Engineer: The surface this nanobody covers combines a helix, a strand and nearby loops on the molybdopterin synthase sulfur carrier subunit from Hoyosella rhizosphaerae.

The target is: MRLVDDVTVTVRFFAAACRAAGAAEELVTVSEGTLLGELVDSLSVRSDELSRVLSRCQFLVDEEAVSNHDVVLRPGCTVDALPPFAGG

The starting binder is: QVQLVESGGGLVQAGGSLRLSCAASGSTEIPLLVGWYRQAPGKQRELVATILLDTDPRYADSVKGRFTISRDNAKNTVYLQMNSLKPEDTAVYYCRHGYLDGNTLTAYWGQGTQVTVSS

Backbone model:
Amino acid sequence: MRLVDDVTVTVRFFAAACRAAGAAEELVTVSEGTLLGELVDSLSVRSDELSRVLSRCQFLVDEEAVSNHDVVLRPGCTVDALPPFAGG
Amino acid sequence: QVQLVESGGGLVQAGGSLRLSCAASGSTEIPLLVGWYRQAPGKQRELVATILLDTDPRYADSVKGRFTISRDNAKNTVYLQMNSLKPEDTAVYYCRHGYLDGNTLTAYWGQGTQVTVSS
């Protein structure tokens, strides 16, 4: 049995990322097992500006910094996009 | 619904080459993301190569200059050309496709193909 369930993640965009995304927060639907890097890639196709800003961001998953974008996103997790020198 | 079938794995001597293929069935849509991952025994699965839409491919540092990912959208197939293989490339290689429908991203794994590089 192959069951691929959708999960919801919250993406929060800070500073330049918020301006580029046009929102401070979004709910994004992904399939169970989706990787952080895949989520970031899907957001990057929205516009060149968002792509450029996201390429420079540090990402937190549930408030923990991640250096490895191959991490699996848990259902209901929060992903924060923090541009350099975003300062809160 | 989407099924990914890898082929081309096997045993090869160090310095040799292999070409992996990943054919997708169950959808006529072109994936947003395509990629290859690998997992060696006792290690975490790691990204090897990926393509986002028509952008330039991205590679893990350990394979740059030796591996080339490509896609043939007409055949709904993704390839990994692996040259100058080393024993440390020994792993199960997994194909990965991600599809975007509106704001929903759905991603699939293949079942994996073994690559073994002997010294």

Analyst: Every structure here, and every gain, loss or tie, is a computational estimate rather than a measurement. Mutations are all in the binder, numbered sequentially rather than by an antibody scheme.

Engineer: Are Leu53Gly and Arg58Lys likely to hurt the interaction?

Analyst: No, they are predicted to help. In CDR2, Gly53 gives up leucine's packing against target Val45, and Lys58 only grazes target Asp41, where arginine forms a salt bridge. Those losses don't explain the gain. Both mutations carry forward in the best design so far.

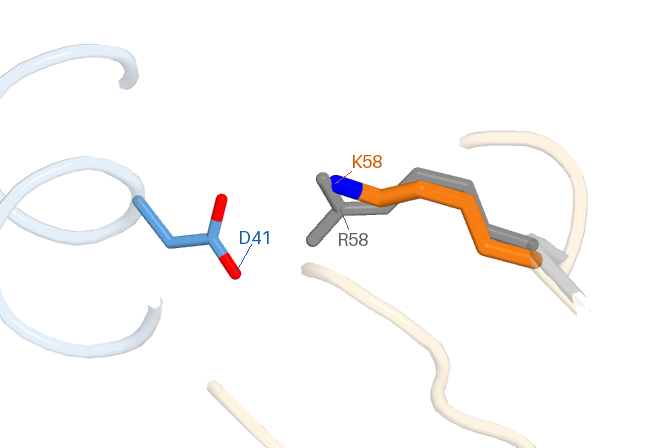
Arg58Lys beside target Asp41, with the old side chain gray, the new one orange and the target blue. The close-ups each come from a single predicted structure, whose polar contacts are dashed; a bond that most other predictions lack is treated as absent in the text.

Engineer: After Leu100Arg and Thr106Tyr, does it bind more or less tightly?

Analyst: Much less tightly, by prediction. In CDR3, Leu100 skims target Ser42 and Val45, whereas arginine hydrogen-bonds to that serine's backbone. Position 106 trades target Ser31 for Arg2. Either mutation could be responsible, and neither stays.

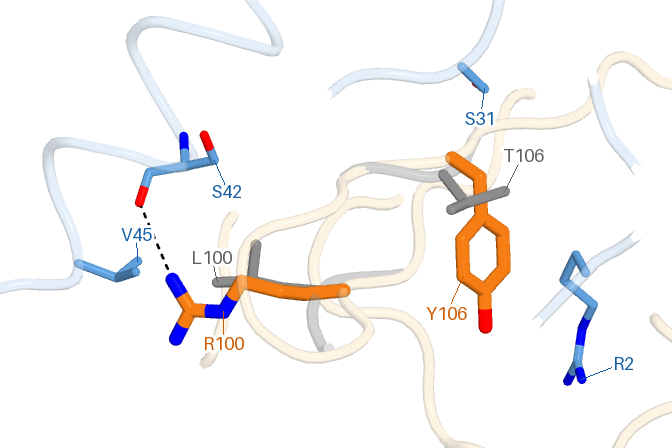
Thr106Tyr and Leu100Arg with target Arg2, Ser31, Ser42 and Val45.

Engineer: Do Leu52Lys and Leu105Tyr strengthen binding?

Analyst: No, predicted binding stays about the same, so neither is kept. Lys52 in CDR2 loses target Val45 but gains a salt bridge to target Asp41. Tyr105 in CDR3 keeps leucine's backbone hydrogen bonds to target Thr29 and Ser31, adding packing against target Thr34 and a hydrogen bond to target Glu38. Gains and losses may cancel.

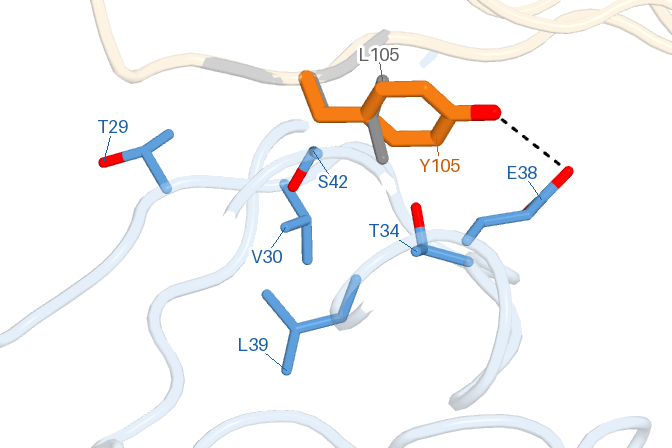
Leu105Tyr among target Thr29, Thr34, Glu38 and Ser42.

Engineer: Summarise the consequence of Leu105His with Ala107Leu.

Analyst: Greatly reduced predicted binding. Leu105 rests against target Glu38 and Ser42, and the backbone of Ala107 hydrogen-bonds to target Ser31. The variant cannot be placed reliably, so disruption of this CDR3 stretch is only an inference.

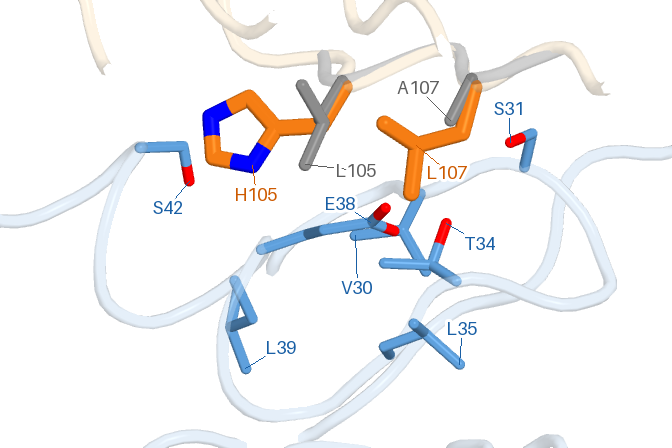
Leu105His and Ala107Leu overlaid on the earlier pose, near target Ser31, Glu38 and Ser42.

Engineer: Claim: Leu52Phe with Asp101Glu beats the best design so far. Agree or disagree?

Analyst: Disagree; it is expected to bind far worse. Phe52 retains target Asp41 and Val45 and adds Ser44, while binder Leu100 settles against that valine. Position 101 in CDR3 has no lasting contact either way. The added packing leaves the drop unexplained.

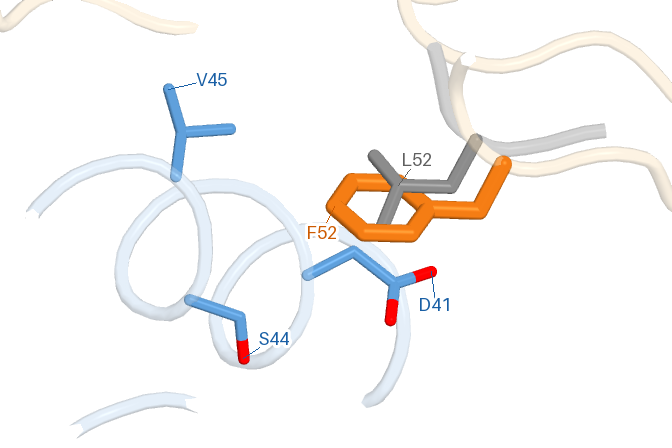
Leu52Phe with target Asp41, Ser44 and Val45.

Engineer: Is Leu33Ile with Asn103Ile an upgrade?

Analyst: No, a predicted downgrade. Position 33 in CDR1 lies against target Glu38 and Asp41 with either side chain, and position 103 in CDR3 still only brushes the target strand. The contacts reveal no clear cause.

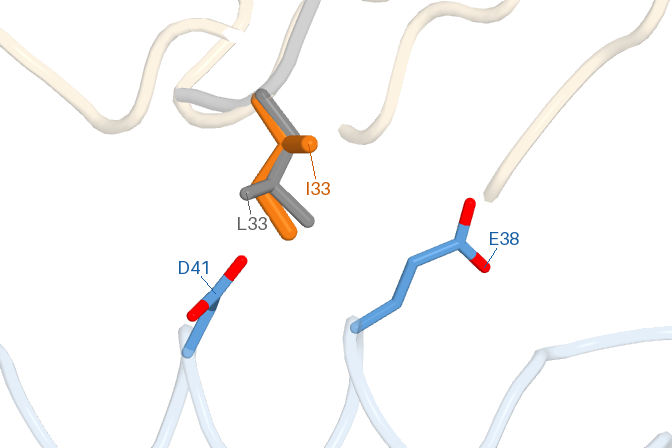
Leu33Ile beside target Glu38 and Asp41.

Engineer: Are Leu32Tyr and Arg96Met likely to hurt?

Analyst: Yes, severely, in the prediction, which finds no dependable binding arrangement. Leu32 in CDR1 starts out against target Ser42 and Val45. Arg96 in CDR3 forms a salt bridge with target Glu38 and a hydrogen bond to the backbone of target Gly33. Methionine can replace neither, though the bulkier tyrosine may also matter.

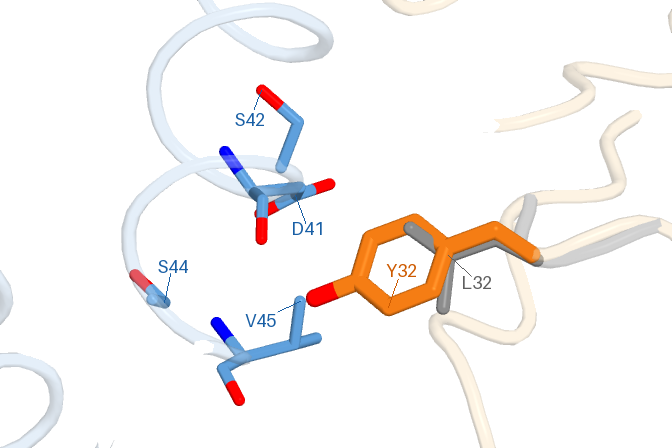
Leu32Tyr overlaid on the earlier pose, near target Asp41, Ser42, Ser44 and Val45.

Engineer: After Lys58Arg and Gly98Leu, is binding tighter or looser?

Analyst: Far looser, as modelled, although Arg58 restores the salt bridge to target Asp41. In CDR3, Leu98 presses on target Glu38, where glycine has no stable contact, and binder Leu33 and Leu105 both lose that glutamate. Binder Asn103 gains a backbone hydrogen bond to target Thr29, and Leu105 meets target Val30. The extra bulk may displace its neighbours.

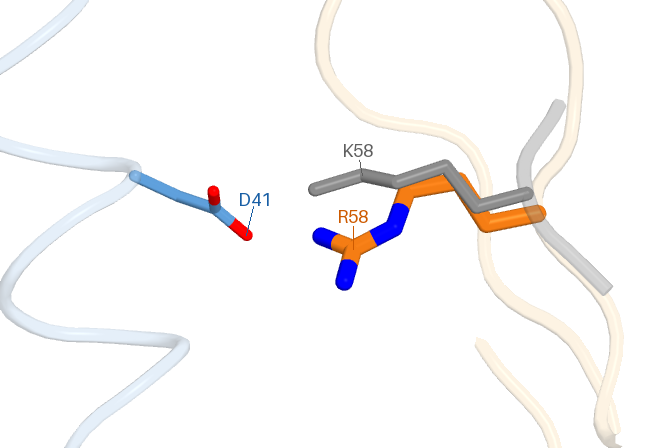
Lys58Arg beside target Asp41.

Engineer: Do Leu33Lys and Arg96Leu strengthen binding?

Analyst: No, computed binding gets much weaker, with no trustworthy placement. Leu96 cannot reproduce arginine's bonds to target Gly33 and Glu38. Lysine at 33, where leucine touches target Glu38 and Asp41, apparently fails to compensate despite its complementary charge.

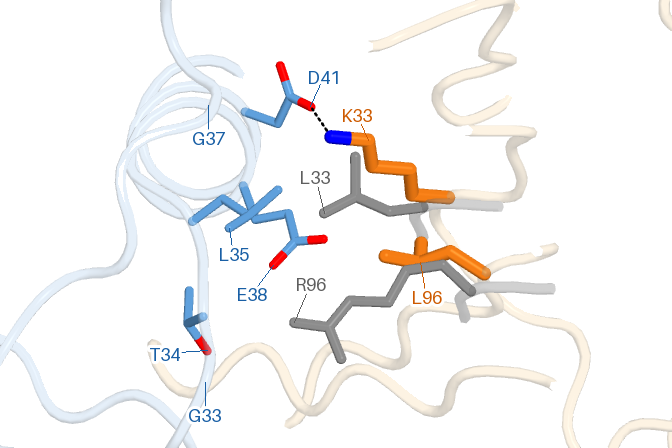
Leu33Lys and Arg96Leu with target Gly33, Glu38 and Asp41.

Engineer: Summarise the effect of Thr104Ser with Leu105Arg.

Analyst: Sharply reduced predicted binding, and an uncertain pose. Serine lacks the methyl group of Thr104, which lies against target Thr29. Arginine brings a long, charged chain where Leu105 meets the target helix. Either could spoil CDR3's fit.

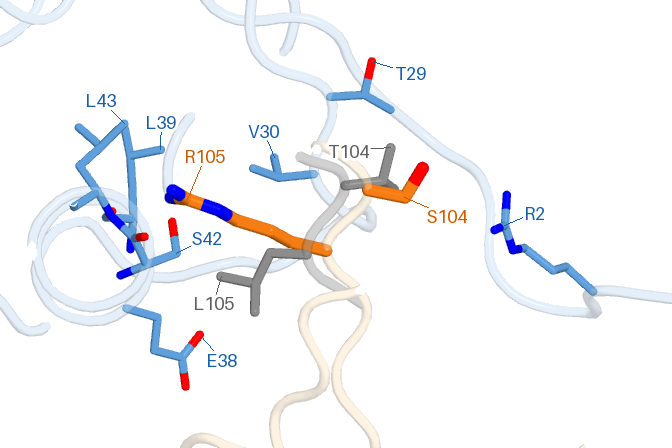
Leu105Arg and Thr104Ser overlaid on the earlier pose, near target Thr29, Glu38 and Ser42.

Engineer: Claim: Leu100His with Thr106Tyr makes a better binder. Agree?

Analyst: Disagree; it is modelled as far worse. His100 loses leucine's light touch on target Val45, Tyr106 stays against target Ser31, and binder Leu105 loses target Ser42. Both designs containing Tyr106 fare poorly, but both also replace Leu100.

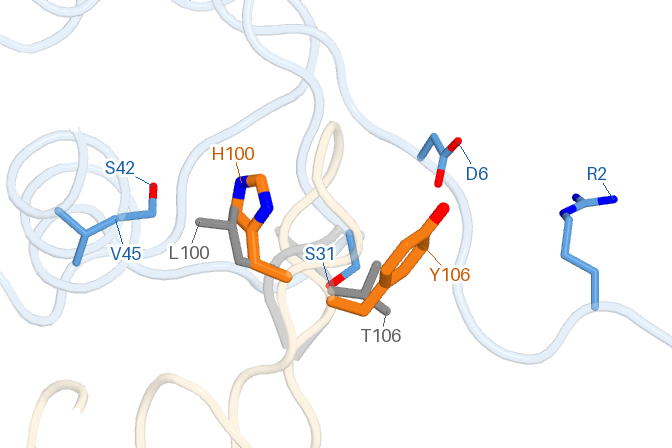
Thr106Tyr and Leu100His with target Arg2, Ser31, Ser42 and Val45.

Engineer: Is Asp101Tyr with Thr104Tyr an upgrade?

Analyst: No, a computed downgrade. Position 101 still has no regular partner. Tyr104 keeps target Thr29, adds Val30 and hydrogen-bonds to target Asp6, but binder Thr106 loses target Ser31. The ring may gain contacts at its neighbour's expense.

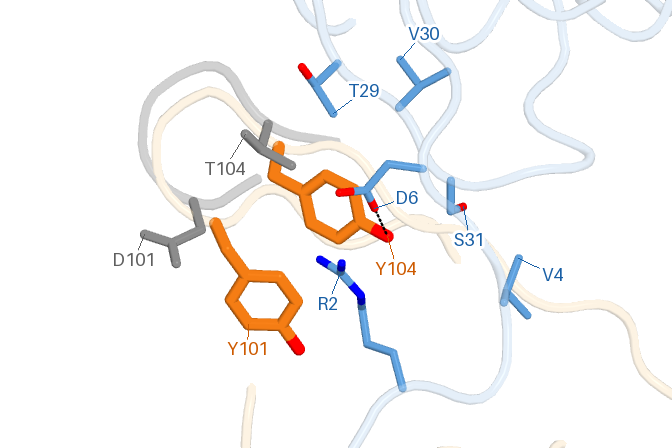
Thr104Tyr and Asp101Tyr with target Asp6, Thr29, Val30 and Ser31.

Engineer: Are Pro57Thr and Asn103Thr likely to hurt?

Analyst: No, they are expected to help, and both join the best design so far. Position 57 in CDR2 makes no persistent contact before or after. Thr103, like asparagine, just skims target Glu26, Val28, Thr29 and Arg46. Loop shape might be involved, but the contacts offer no explanation.

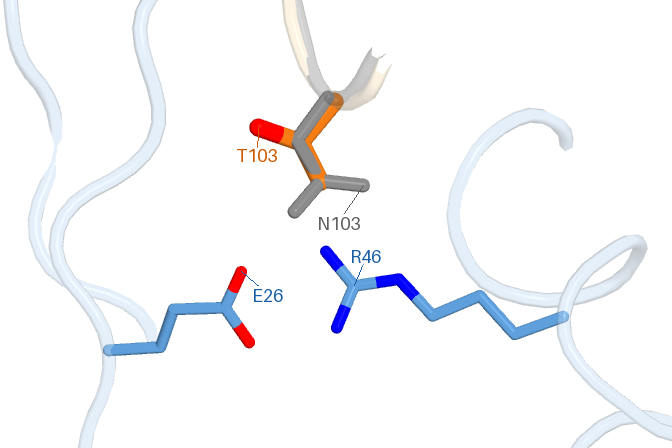
Asn103Thr near target Glu26 and Arg46.

Engineer: After Leu33Arg and Leu100Ile, does that design bind more or less tightly?

Analyst: Much less, the prediction says. Arg33 keeps leucine's packing against target Glu38 and Asp41 and adds salt bridges to both. Ile100 no longer brushes target Val45, and binder Leu105 gains target Val30. Burying arginine's charge may cost more than the bridges repay, or Ile100 may be responsible.

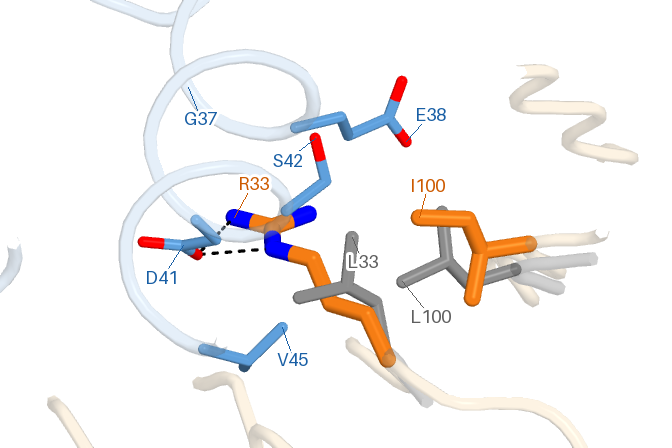
Leu33Arg and Leu100Ile with target Glu38, Asp41, Ser42 and Val45.

Engineer: Do Leu33Ile and Leu100Arg strengthen binding?

Analyst: No, predicted binding is far weaker. Ile33 keeps leucine's partners, but position 100 goes from skimming target Ser42 and Val45 to placing a positive charge near target Arg46. Repulsion may contribute, though histidine and isoleucine at 100 also accompany large losses, suggesting leucine itself matters.

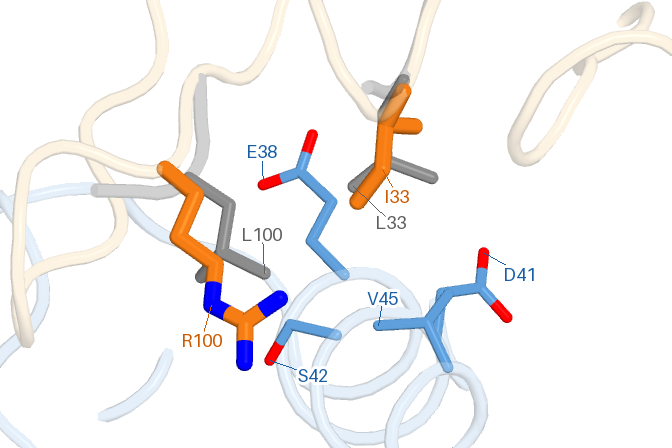
Leu33Ile and Leu100Arg with target Glu38, Asp41, Ser42 and Val45.

Engineer: Summarise the consequence of Arg96Tyr with Thr106Glu.

Analyst: Greatly reduced binding in the model, without a reliable pose. Tyrosine removes the charge that pairs with target Glu38, while glutamate puts an acid where Thr106 touches target Ser31. Both shifts toward negative charge plausibly suit this acidic patch poorly.

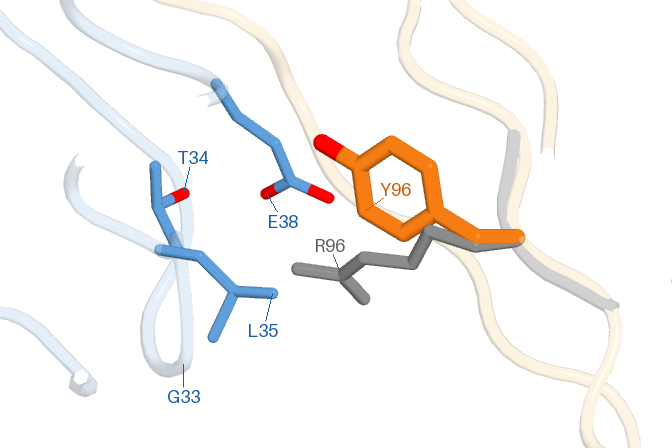
Arg96Tyr overlaid on the earlier pose, near target Gly33, Thr34, Leu35 and Glu38.

Engineer: Claim: Arg96Tyr with Leu105Met beats the best design so far. Agree or disagree?

Analyst: Disagree; predicted binding is far worse, and the placement is unresolved. Methionine is a fairly conservative substitute for Leu105 against target Glu38 and Ser42, so suspicion falls on losing Arg96, although no design changes it alone.

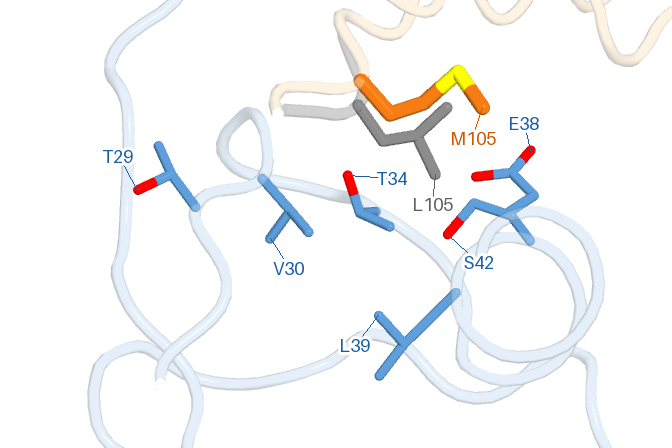
Leu105Met overlaid on the earlier pose, near target Thr29, Glu38 and Ser42.

Engineer: Which design is best overall?

Analyst: The one carrying Leu53Gly, Pro57Thr, Arg58Lys and Asn103Thr. It is predicted to bind far better than the start, with a confidently modelled interface in which Lys58 does form a salt bridge to target Asp41.

Its sequence is: QVQLVESGGGLVQAGGSLRLSCAASGSTEIPLLVGWYRQAPGKQRELVATILGDTDTKYADSVKGRFTISRDNAKNTVYLQMNSLKPEDTAVYYCRHGYLDGTTLTAYWGQGTQVTVSS

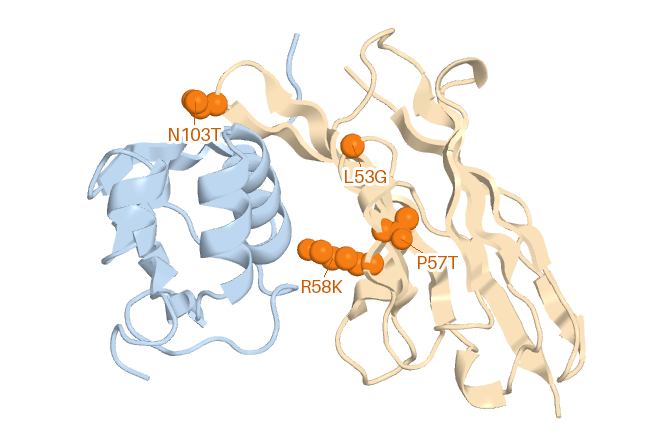
The final complex, target pale blue and binder pale orange, with side chains that differ from the start as orange spheres.

Engineer: What does this target want from a binder?

Analyst: The predictions favor a CDR3 backbone paired with the target strand: Leu105 bonds to target Thr29 and Ser31, and Ala107 to that same serine, with compact threonines at 104 and 106. On the helix, they favor positive side chains at binder 96 and 58, facing target Glu38 and Asp41, and leucines at binder 32, 33 and 52 covering those acids and target Val45. The binder's framework adds Tyr37 against target Leu35 and a backbone hydrogen bond from Leu47 to target Asp70.

They disfavor replacing binder Arg96, Leu33 or Leu100, enlarging Gly98, or putting histidine or arginine at 105, where tyrosine appears tolerated. Because the mutations come in pairs, each preference is an inference. Extra contacts alone are a poor guide: the predicted gains come from modest changes around the edge that leave the central residues in place.